Redesigning a minibinder against a bacterial peptidase M15A domain protein

The target is a bacterial Peptidase M15A C-terminal domain-containing protein, modelled with this sequence: MGDLSPHFSRSEFVCKHCGMGAPVDRRLVDVLERIRAITGKPLVIVSGSRCIPHNRAVGGVPNSRHVAGQAADIAAERATGAQARAAGATGVGLKGPWAVHVDVRRTSPATWRY

The starting design is a minibinder of 63 residues: MDFKKMVEDVFKENPGADGEHTRPIVKKLAKENGLSKKEKKELFKAHKEKAKEVNAKLAKEEQ

The two are predicted to dock like this:
């Protein structure tokens, strides 16, 4: 049992370089739980919240959804883009068939390929 | 080589991706086309300029 949801804790999302970052948006946590339920596989959070200095250092945009706690990058080979979209992710970045970035944007849903 | 068009095409092929997400795509294009250091600088400048426009448009849609 995690402190955000059954399978996710805040510690998985904090900026690993400075320990800071915005609180994780509830909608993002709900999407991640649904992905896990659909796939039956644990997710590995590669990048969650980014503090402003870290976001600048990695070349993120000023209004990156990672800065707002609204995006997570996850390890490949866990969920397909279709599974992430079915779970309610509205922004999905693909590497091959795999969702490696998910976000909860309020704009029109978008999928792109790295 | 028309770097502005190359960048425009990246954004057209990936609607909804902002400058943060198109940057690795443009870096991949630079590598695939064997661009010189000077050509990469021009391509990345074109990307930065178009990304400003796209980022602003996407941010307005969030409001």
């Amino acid at each position: 049992m995690g402190d955000l949801s059954p399978h996710f804790s805040r510690s998985e999302f904090v900026c690993k370089h400075c320990g800071m970052g915005a609180p994780v948006d509830r909608r993002l946590v709900d999407v991640l739980e649904r992905i896990r339920a659909i796939t039956g596989k644990p997710l590995v959070i590669v990048s969650g919240s980014r503090c402003i200095p870290h976001n600048r250092a990695v070349g993120g945009v000023p209004n990156s959804r990672h800065v707002a706690g609204q995006a997570a990058d996850i390890a490949a080979e866990r969920a397909t883009g279709a599974q992430a979209r079915a779970a309610g992710a509205t922004g999905v970045g693909l590497k091959g068939p795999w969702a490696v970035h998910v976000d909860v944007r309020r704009t029109s849903p978008a999928t792109w390929r790295y | 080589m028309d770097f502005k068009k190359m960048v425009e095409d990246v954004f057209k092929e990936n609607p909804g991706a902002d400058g943060e997400h198109t940057r690795p795509i443009v870096k991949k294009l630079a590598k695939e086309n064997g661009l010189s250091k000077k050509e990469k600088k021009e391509l990345f400048k074109a990307h930065k300029e178009k990304a400003k426009e796209v980022n602003a448009k996407l941010a307005k849609e969030e409001q």

On the target, the site includes a glycine-rich loop (G59, G60, V61 and S64), the positively charged R65 and R105, and a C-terminal stretch ending in W112, R113 and Y114. The binder approaches mainly with its second helix and the loop before it. Its E20 and R23 meet the glycine-rich loop, its N14, A17, H21, P24 and I25 lie along the C-terminal stretch, and its E62 reaches from the third helix to target R65 and T107.

All structures and binding changes described here are computed predictions, not laboratory observations. Each step makes one or more replacements in the incumbent, the best binder so far, and is judged against it.

Step 1 makes E8D+F11Y+H21D, and the variant's predicted affinity increases. In the second helix, H21 rests against target H101 and W112 and hydrogen-bonds to Y114. D21 keeps the W112 contact and forms salt bridges with target R65 and R105, which plausibly outweigh the like charge of target D103 nearby. Binder D18 and E20 also engage R65, while binder G16, A17 and E20 give up contacts with target R105, W112 and R50, respectively. Positions 8 and 11, in the first helix, make no steady contact before or after, so H21D is the most visible change, although its share of the gain is not isolated. All three replacements carry forward.

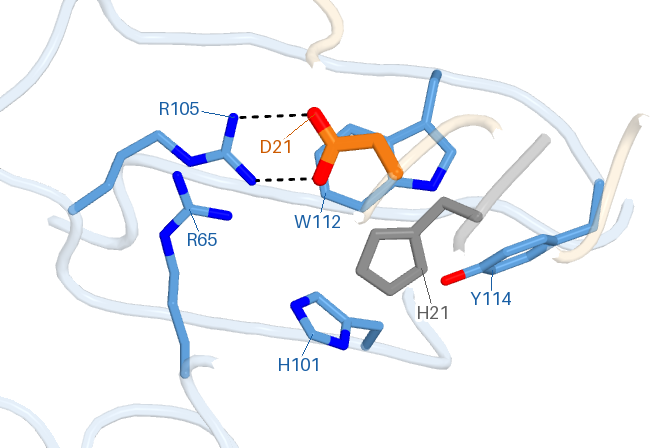
H21D is shown with the old side chain in gray, the new one in orange, and target R65, H101, R105, W112 and Y114 in blue. Dashes in these pictures mark polar contacts in a single prediction; only those that persist from model to model count as bonds in the text.

Step 2, D18S+E20D, is expected to weaken binding greatly. In the incumbent, loop residue D18 pairs with target R65. Binder E20 lies against target V61, hydrogen-bonds to S64 and the R65 backbone, and forms a salt bridge with R65. The variant cannot be placed reliably on the target. Serine removes a charge and aspartate shortens the reach of another by one carbon, so either could undo this network.

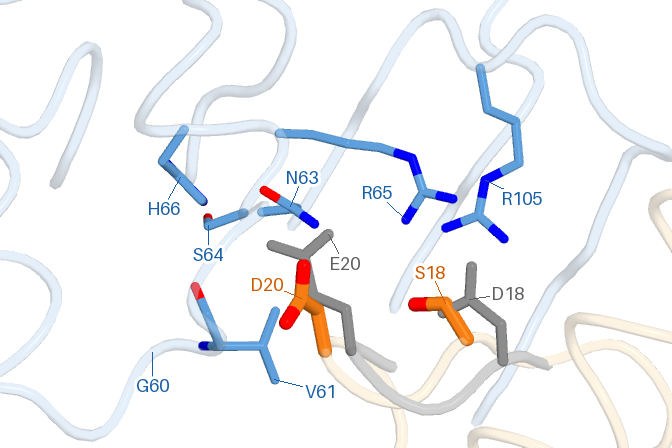
D18S+E20D is overlaid on the incumbent's pose beside target V61, S64, R65 and R105.

For step 3, A17V+D21N+P24D, the predicted outcome is a loss. The binder adopts a different pose. Neutral N21 lacks the salt bridges of D21, and D24 loses the contact that proline makes with target Y114. Loop position 17 goes from brushing target A110 and W112 to brushing P109. Removing a charge beside arginines and adding one beside an aromatic ring are both plausible costs.

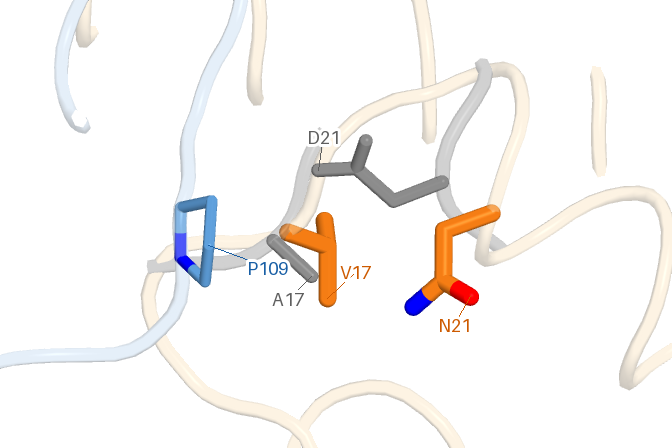
A17V+D21N is shown near target P109, with the incumbent overlaid on the variant's pose.

If G16F+A17N+P24M is made, as in step 4, predicted binding is poorer. The pose again differs. In the binder's loop, F16 settles against target P109, A110 and T111, whereas glycine has only glancing contacts, and N17 remains marginal. M24 loses the proline's contact with target Y114. A bigger side chain can find new surface without improving the interface as a whole.

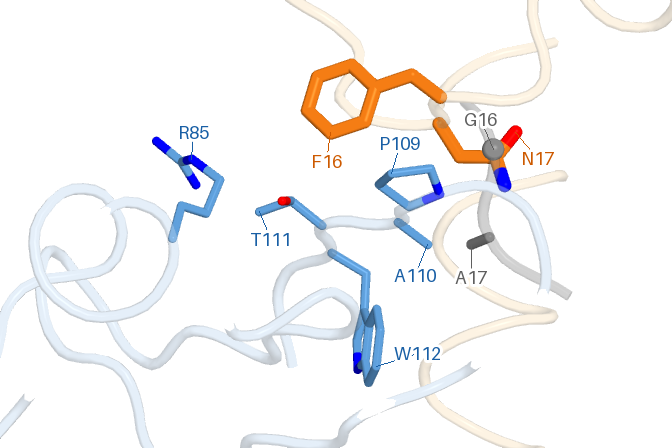
G16F+A17N appears with target R85, P109, A110, T111 and W112.

As a result of E20Y+D21L+P24L in step 5, much of the predicted affinity is lost. No dependable pose emerges. The second helix gives up the acids that pair with target R65 and R105, along with the proline against target Y114. Tyrosine and leucine offer bulk but no negative charge, which probably suits the arginines poorly.

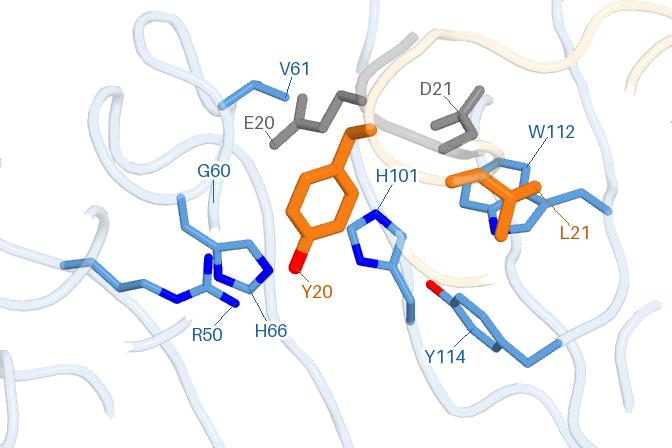
E20Y+D21L is overlaid on the incumbent's pose near target R50, V61, H101, W112 and Y114.

In step 6, D21E+I25Y renders the modelled binder far less sticky toward the target. The variant has no trustworthy placement. Glutamate keeps the charge of D21 but carries it farther out, and tyrosine adds bulk where binder I25 meets target Y114. This step alone cannot separate the two effects.

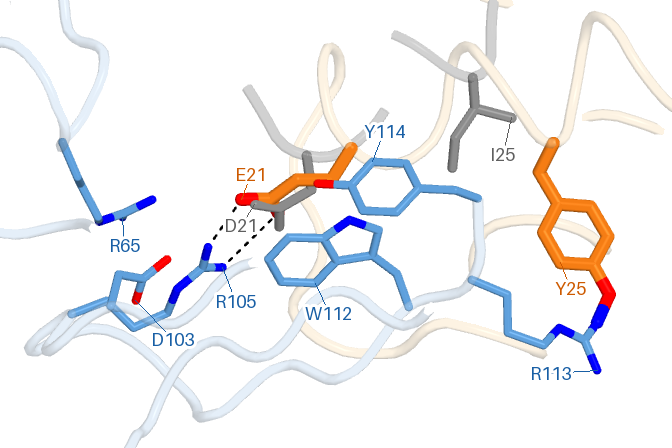
D21E+I25Y appears with target R65, D103, R105, W112, R113 and Y114.

Step 7 makes E20L+E61D, and predicted affinity falls steeply. The bound arrangement becomes uncertain. Leucine cannot reproduce the hydrogen bonds and salt bridge that E20 makes around target S64 and R65. Binder E61, in the third helix, only grazes target S108, so E20L is the likelier cause.

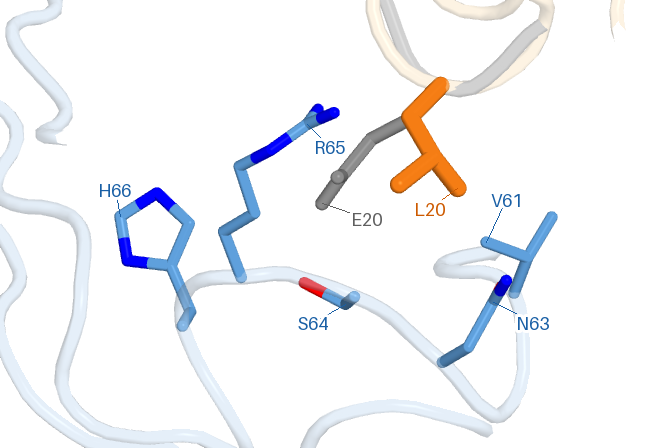
E20L appears with target V61, N63, S64, R65 and H66.

Step 8, E62H alone, is expected to weaken binding severely. In this incumbent, E62 sits near the end of the third helix, against target T107. With histidine there, the binder has no reliable pose. The loss of so modest a contact does not readily explain so large an effect.

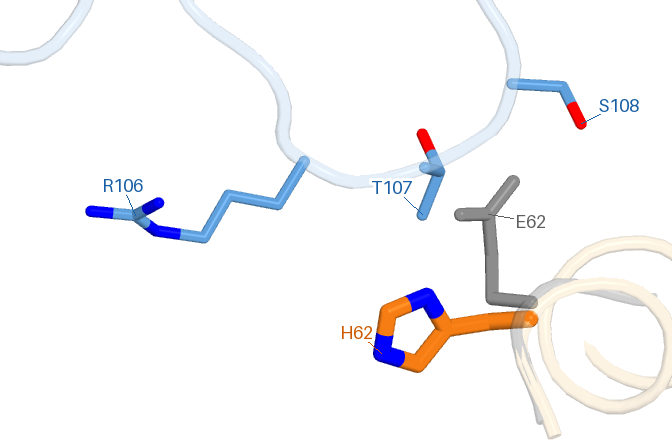
E62H is overlaid on the incumbent's pose beside target R106, T107 and S108.

For step 9, D21E alone, the computed outcome is a large loss. D21 bridges target R65 and R105 while resting on W112, and the glutamate variant finds no convincing placement. Since the charge is unchanged, geometry is the likely issue: the extra carbon may misalign the carboxylate or push it toward target D103. D21E could therefore account for step 6 by itself.

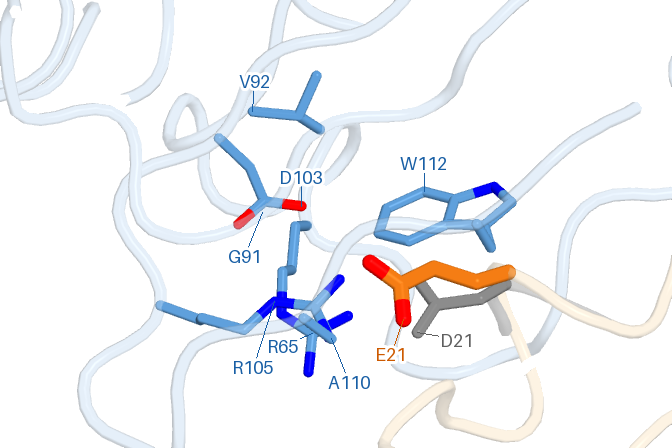
D21E is overlaid on the incumbent's pose among target R65, D103, R105 and W112.

If E20F+E62K is made, as in step 10, binding is predicted to be much poorer. The pose is unresolved. Phenylalanine cannot supply the polar links from E20 to target S64 and R65, and lysine reverses the binder's charge beside target T107. Both make the binder less negative opposite an arginine-rich surface, which may contribute.

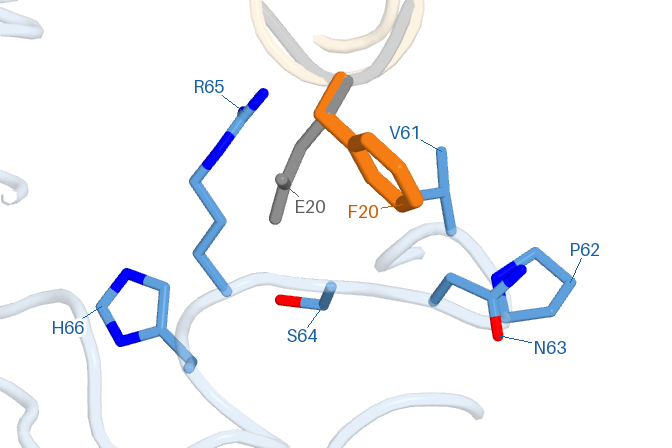
E20F is overlaid on the incumbent's pose beside target V61, S64, R65 and H66.

As a result of E20R+R23V in step 11, predicted affinity drops sharply. Again there is no reliable pose. R20 would bring a positive charge toward target R65, while valine cannot make the side-chain hydrogen bond from binder R23 to the backbone of target G59. Either could loosen the hold on the glycine-rich loop.

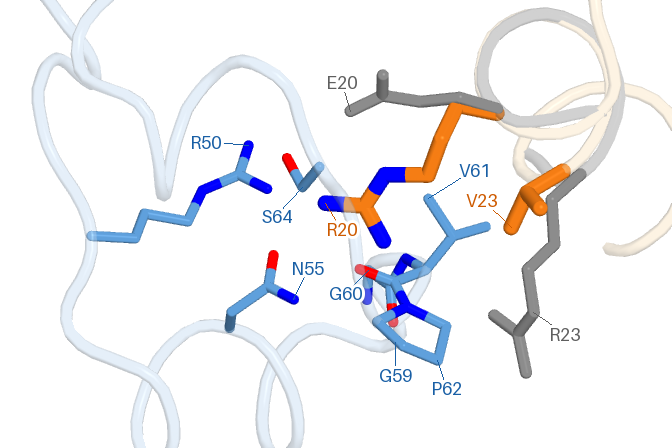
E20R+R23V is overlaid on the incumbent's pose near target R50, G59, G60, V61 and S64.

In step 12, K52A makes the modelled binder stickier toward the target. Position 52, in the third helix, has no steady target contact as either lysine or alanine, so the contacts do not explain the gain. Alanine favors helices, and removing a positive charge might help near the target's arginines, but both ideas are conjecture. K52A joins the incumbent.

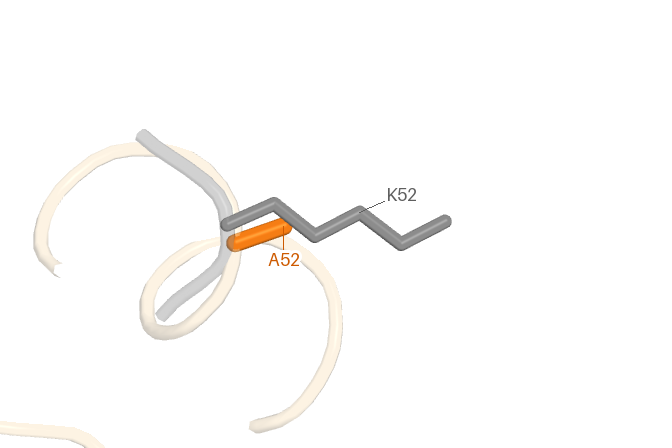
K52A is shown with no target residue close enough to draw.

Step 13 makes N55D+E62H, and predicted affinity increases. Both positions are in the third helix. Position 55 has no lasting target contact before or after. In the current incumbent E62 has none either, whereas H62 lies against target R106 and T107. The same histidine is heavily disfavored in step 8, so its effect apparently depends on K52A, N55D or both. Perhaps D55 makes up for the negative charge removed at position 62. Both replacements carry forward.

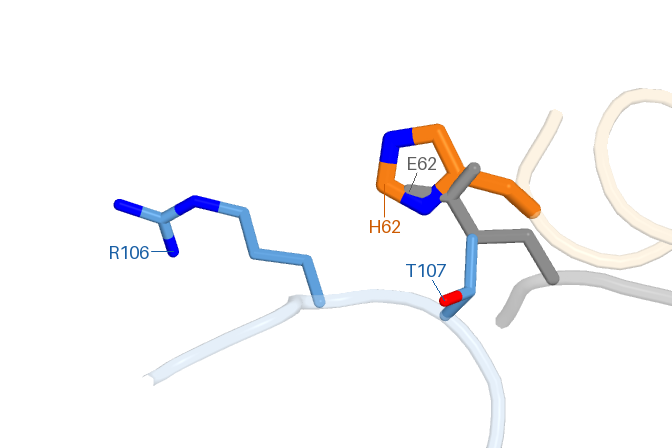
E62H appears with target R106 and T107.

Step 14, R23H+I25E+K28F, is expected to weaken binding greatly. All three lie in the second helix, and the variant cannot be placed with confidence. Histidine may be too short to reach the backbone of target G59 as R23 does, and glutamate puts a charge where I25 offers a nonpolar surface to target R113 and Y114. Binder K28 only skims Y114. The individual costs remain unknown.

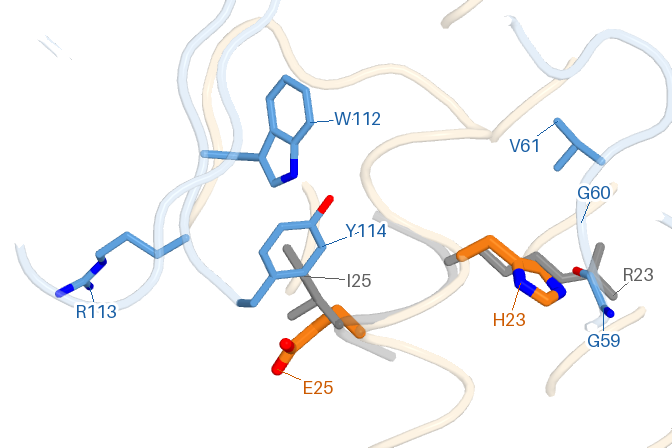
R23H+I25E appears with target G59, G60, V61, W112, R113 and Y114.

For step 15, E20D+D21H, the predicted outcome is a large loss. No clear pose remains. Histidine restores the starting residue at position 21 and removes the acid that bridges target R65 and R105, while the shorter D20 may miss target S64. The starting design does dock with H21, which casts suspicion on E20D, though the rest of the binder has also changed.

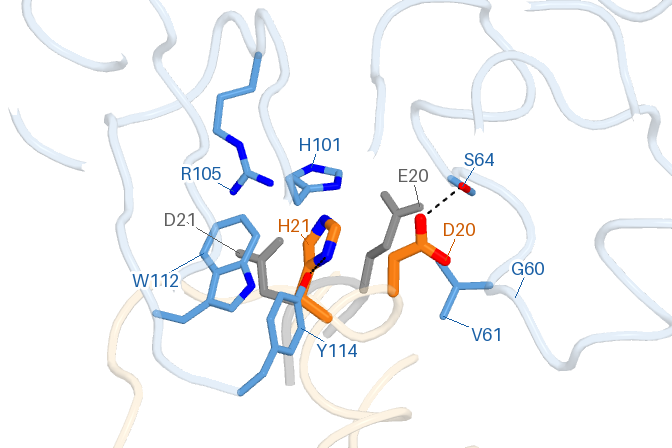
E20D+D21H appears with target V61, S64, H101, R105, W112 and Y114.

If A17Y is made, as in step 16, predicted binding is far poorer. Loop residue A17 only brushes target A110 and W112, yet the tyrosine variant has no dependable placement. A light contact need not mean spare room: the ring may crowd the target or distort the binder's loop.

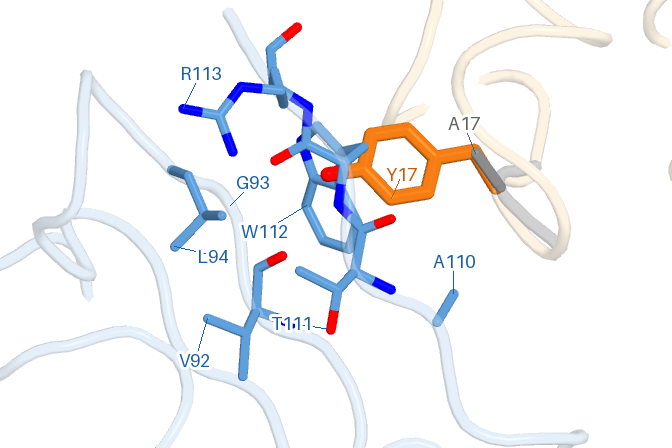
A17Y is overlaid on the incumbent's pose near target V92, L94, A110 and W112.

As a result of N14F+A17G+L58R in step 17, much of the computed affinity is lost. The pose is uncertain. Binder N14 leans on target W112 and hydrogen-bonds to the R113 backbone, a bond that a phenylalanine side chain cannot make. Glycine may loosen the same binder loop, and L58, though not steadily touching the target, may support the third helix. None of these effects is isolated.

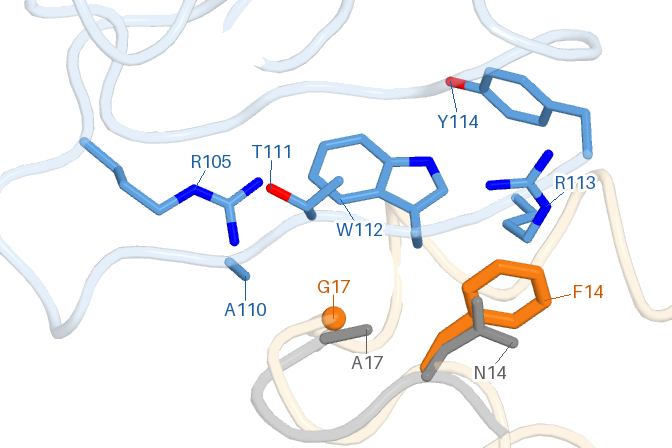
N14F+A17G is overlaid on the incumbent's pose beside target A110, W112, R113 and Y114.

In step 18, N14D leaves the modelled binder far less sticky toward the target. The pose changes, and D14 ends up against target V61, without the contacts of N14 to target W112 and R113. Aspartate has nearly the shape of asparagine but is charged and lacks its hydrogen-bond donor, which suggests that the amide itself matters here.

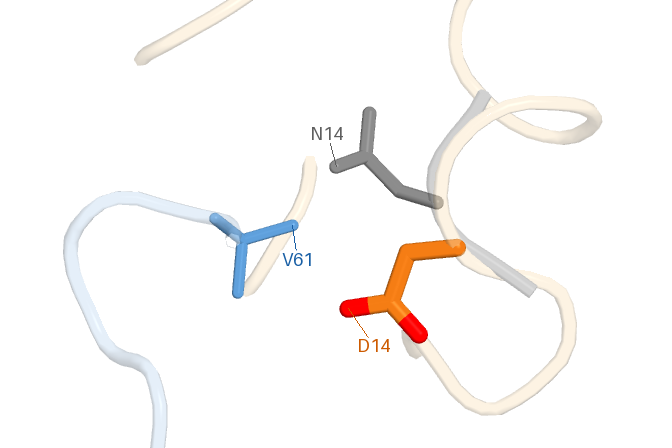
N14D is shown near target V61, with the incumbent overlaid on the variant's pose.

The best design overall is the incumbent from step 13, carrying E8D+F11Y+H21D+K52A+N55D+E62H. It is predicted to bind far better than the start, and its interface is modelled with confidence.

Its sequence is: MDFKKMVDDVYKENPGADGEDTRPIVKKLAKENGLSKKEKKELFKAHKEKAAEVDAKLAKEHQ

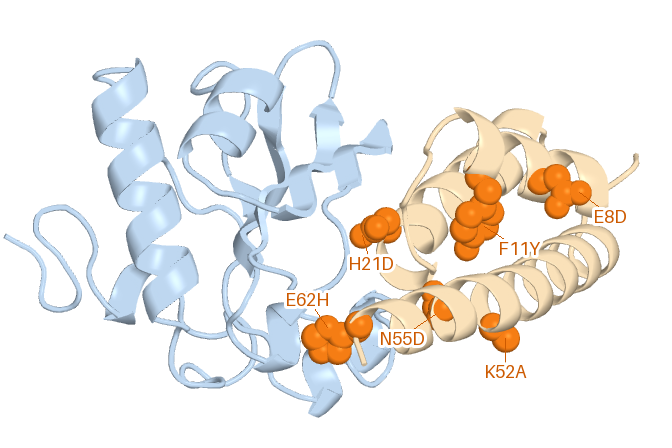
The final complex shows the target in pale blue, the binder in pale orange, and side chains that differ from the start as orange spheres.

The predictions favor an acidic cluster on the binder, D18, E20 and D21, facing target R65, with D21 also reaching R105. Side-chain length appears to matter along with charge. Position 21 prefers aspartate even to glutamate, and every variant that replaces E20 fares much worse, although each carries other replacements too. In the binder's loop, the predictions favor asparagine at 14, bonded to the backbone of target R113, and a small alanine at 17.

Around this core, the favored design keeps binder R23 against target G59, and the nonpolar P24 and I25 against target Y114, though none of these is tested alone. In the third helix, alanine at 52 is favored, and histidine at 62, against target R106 and T107, is favored only in the company of A52 and D55. The changes to avoid, by these predictions, are neutralizing, reversing or resizing the central acids, adding bulk to the loop, swapping the amide at 14 for an acid, and placing acids against target Y114.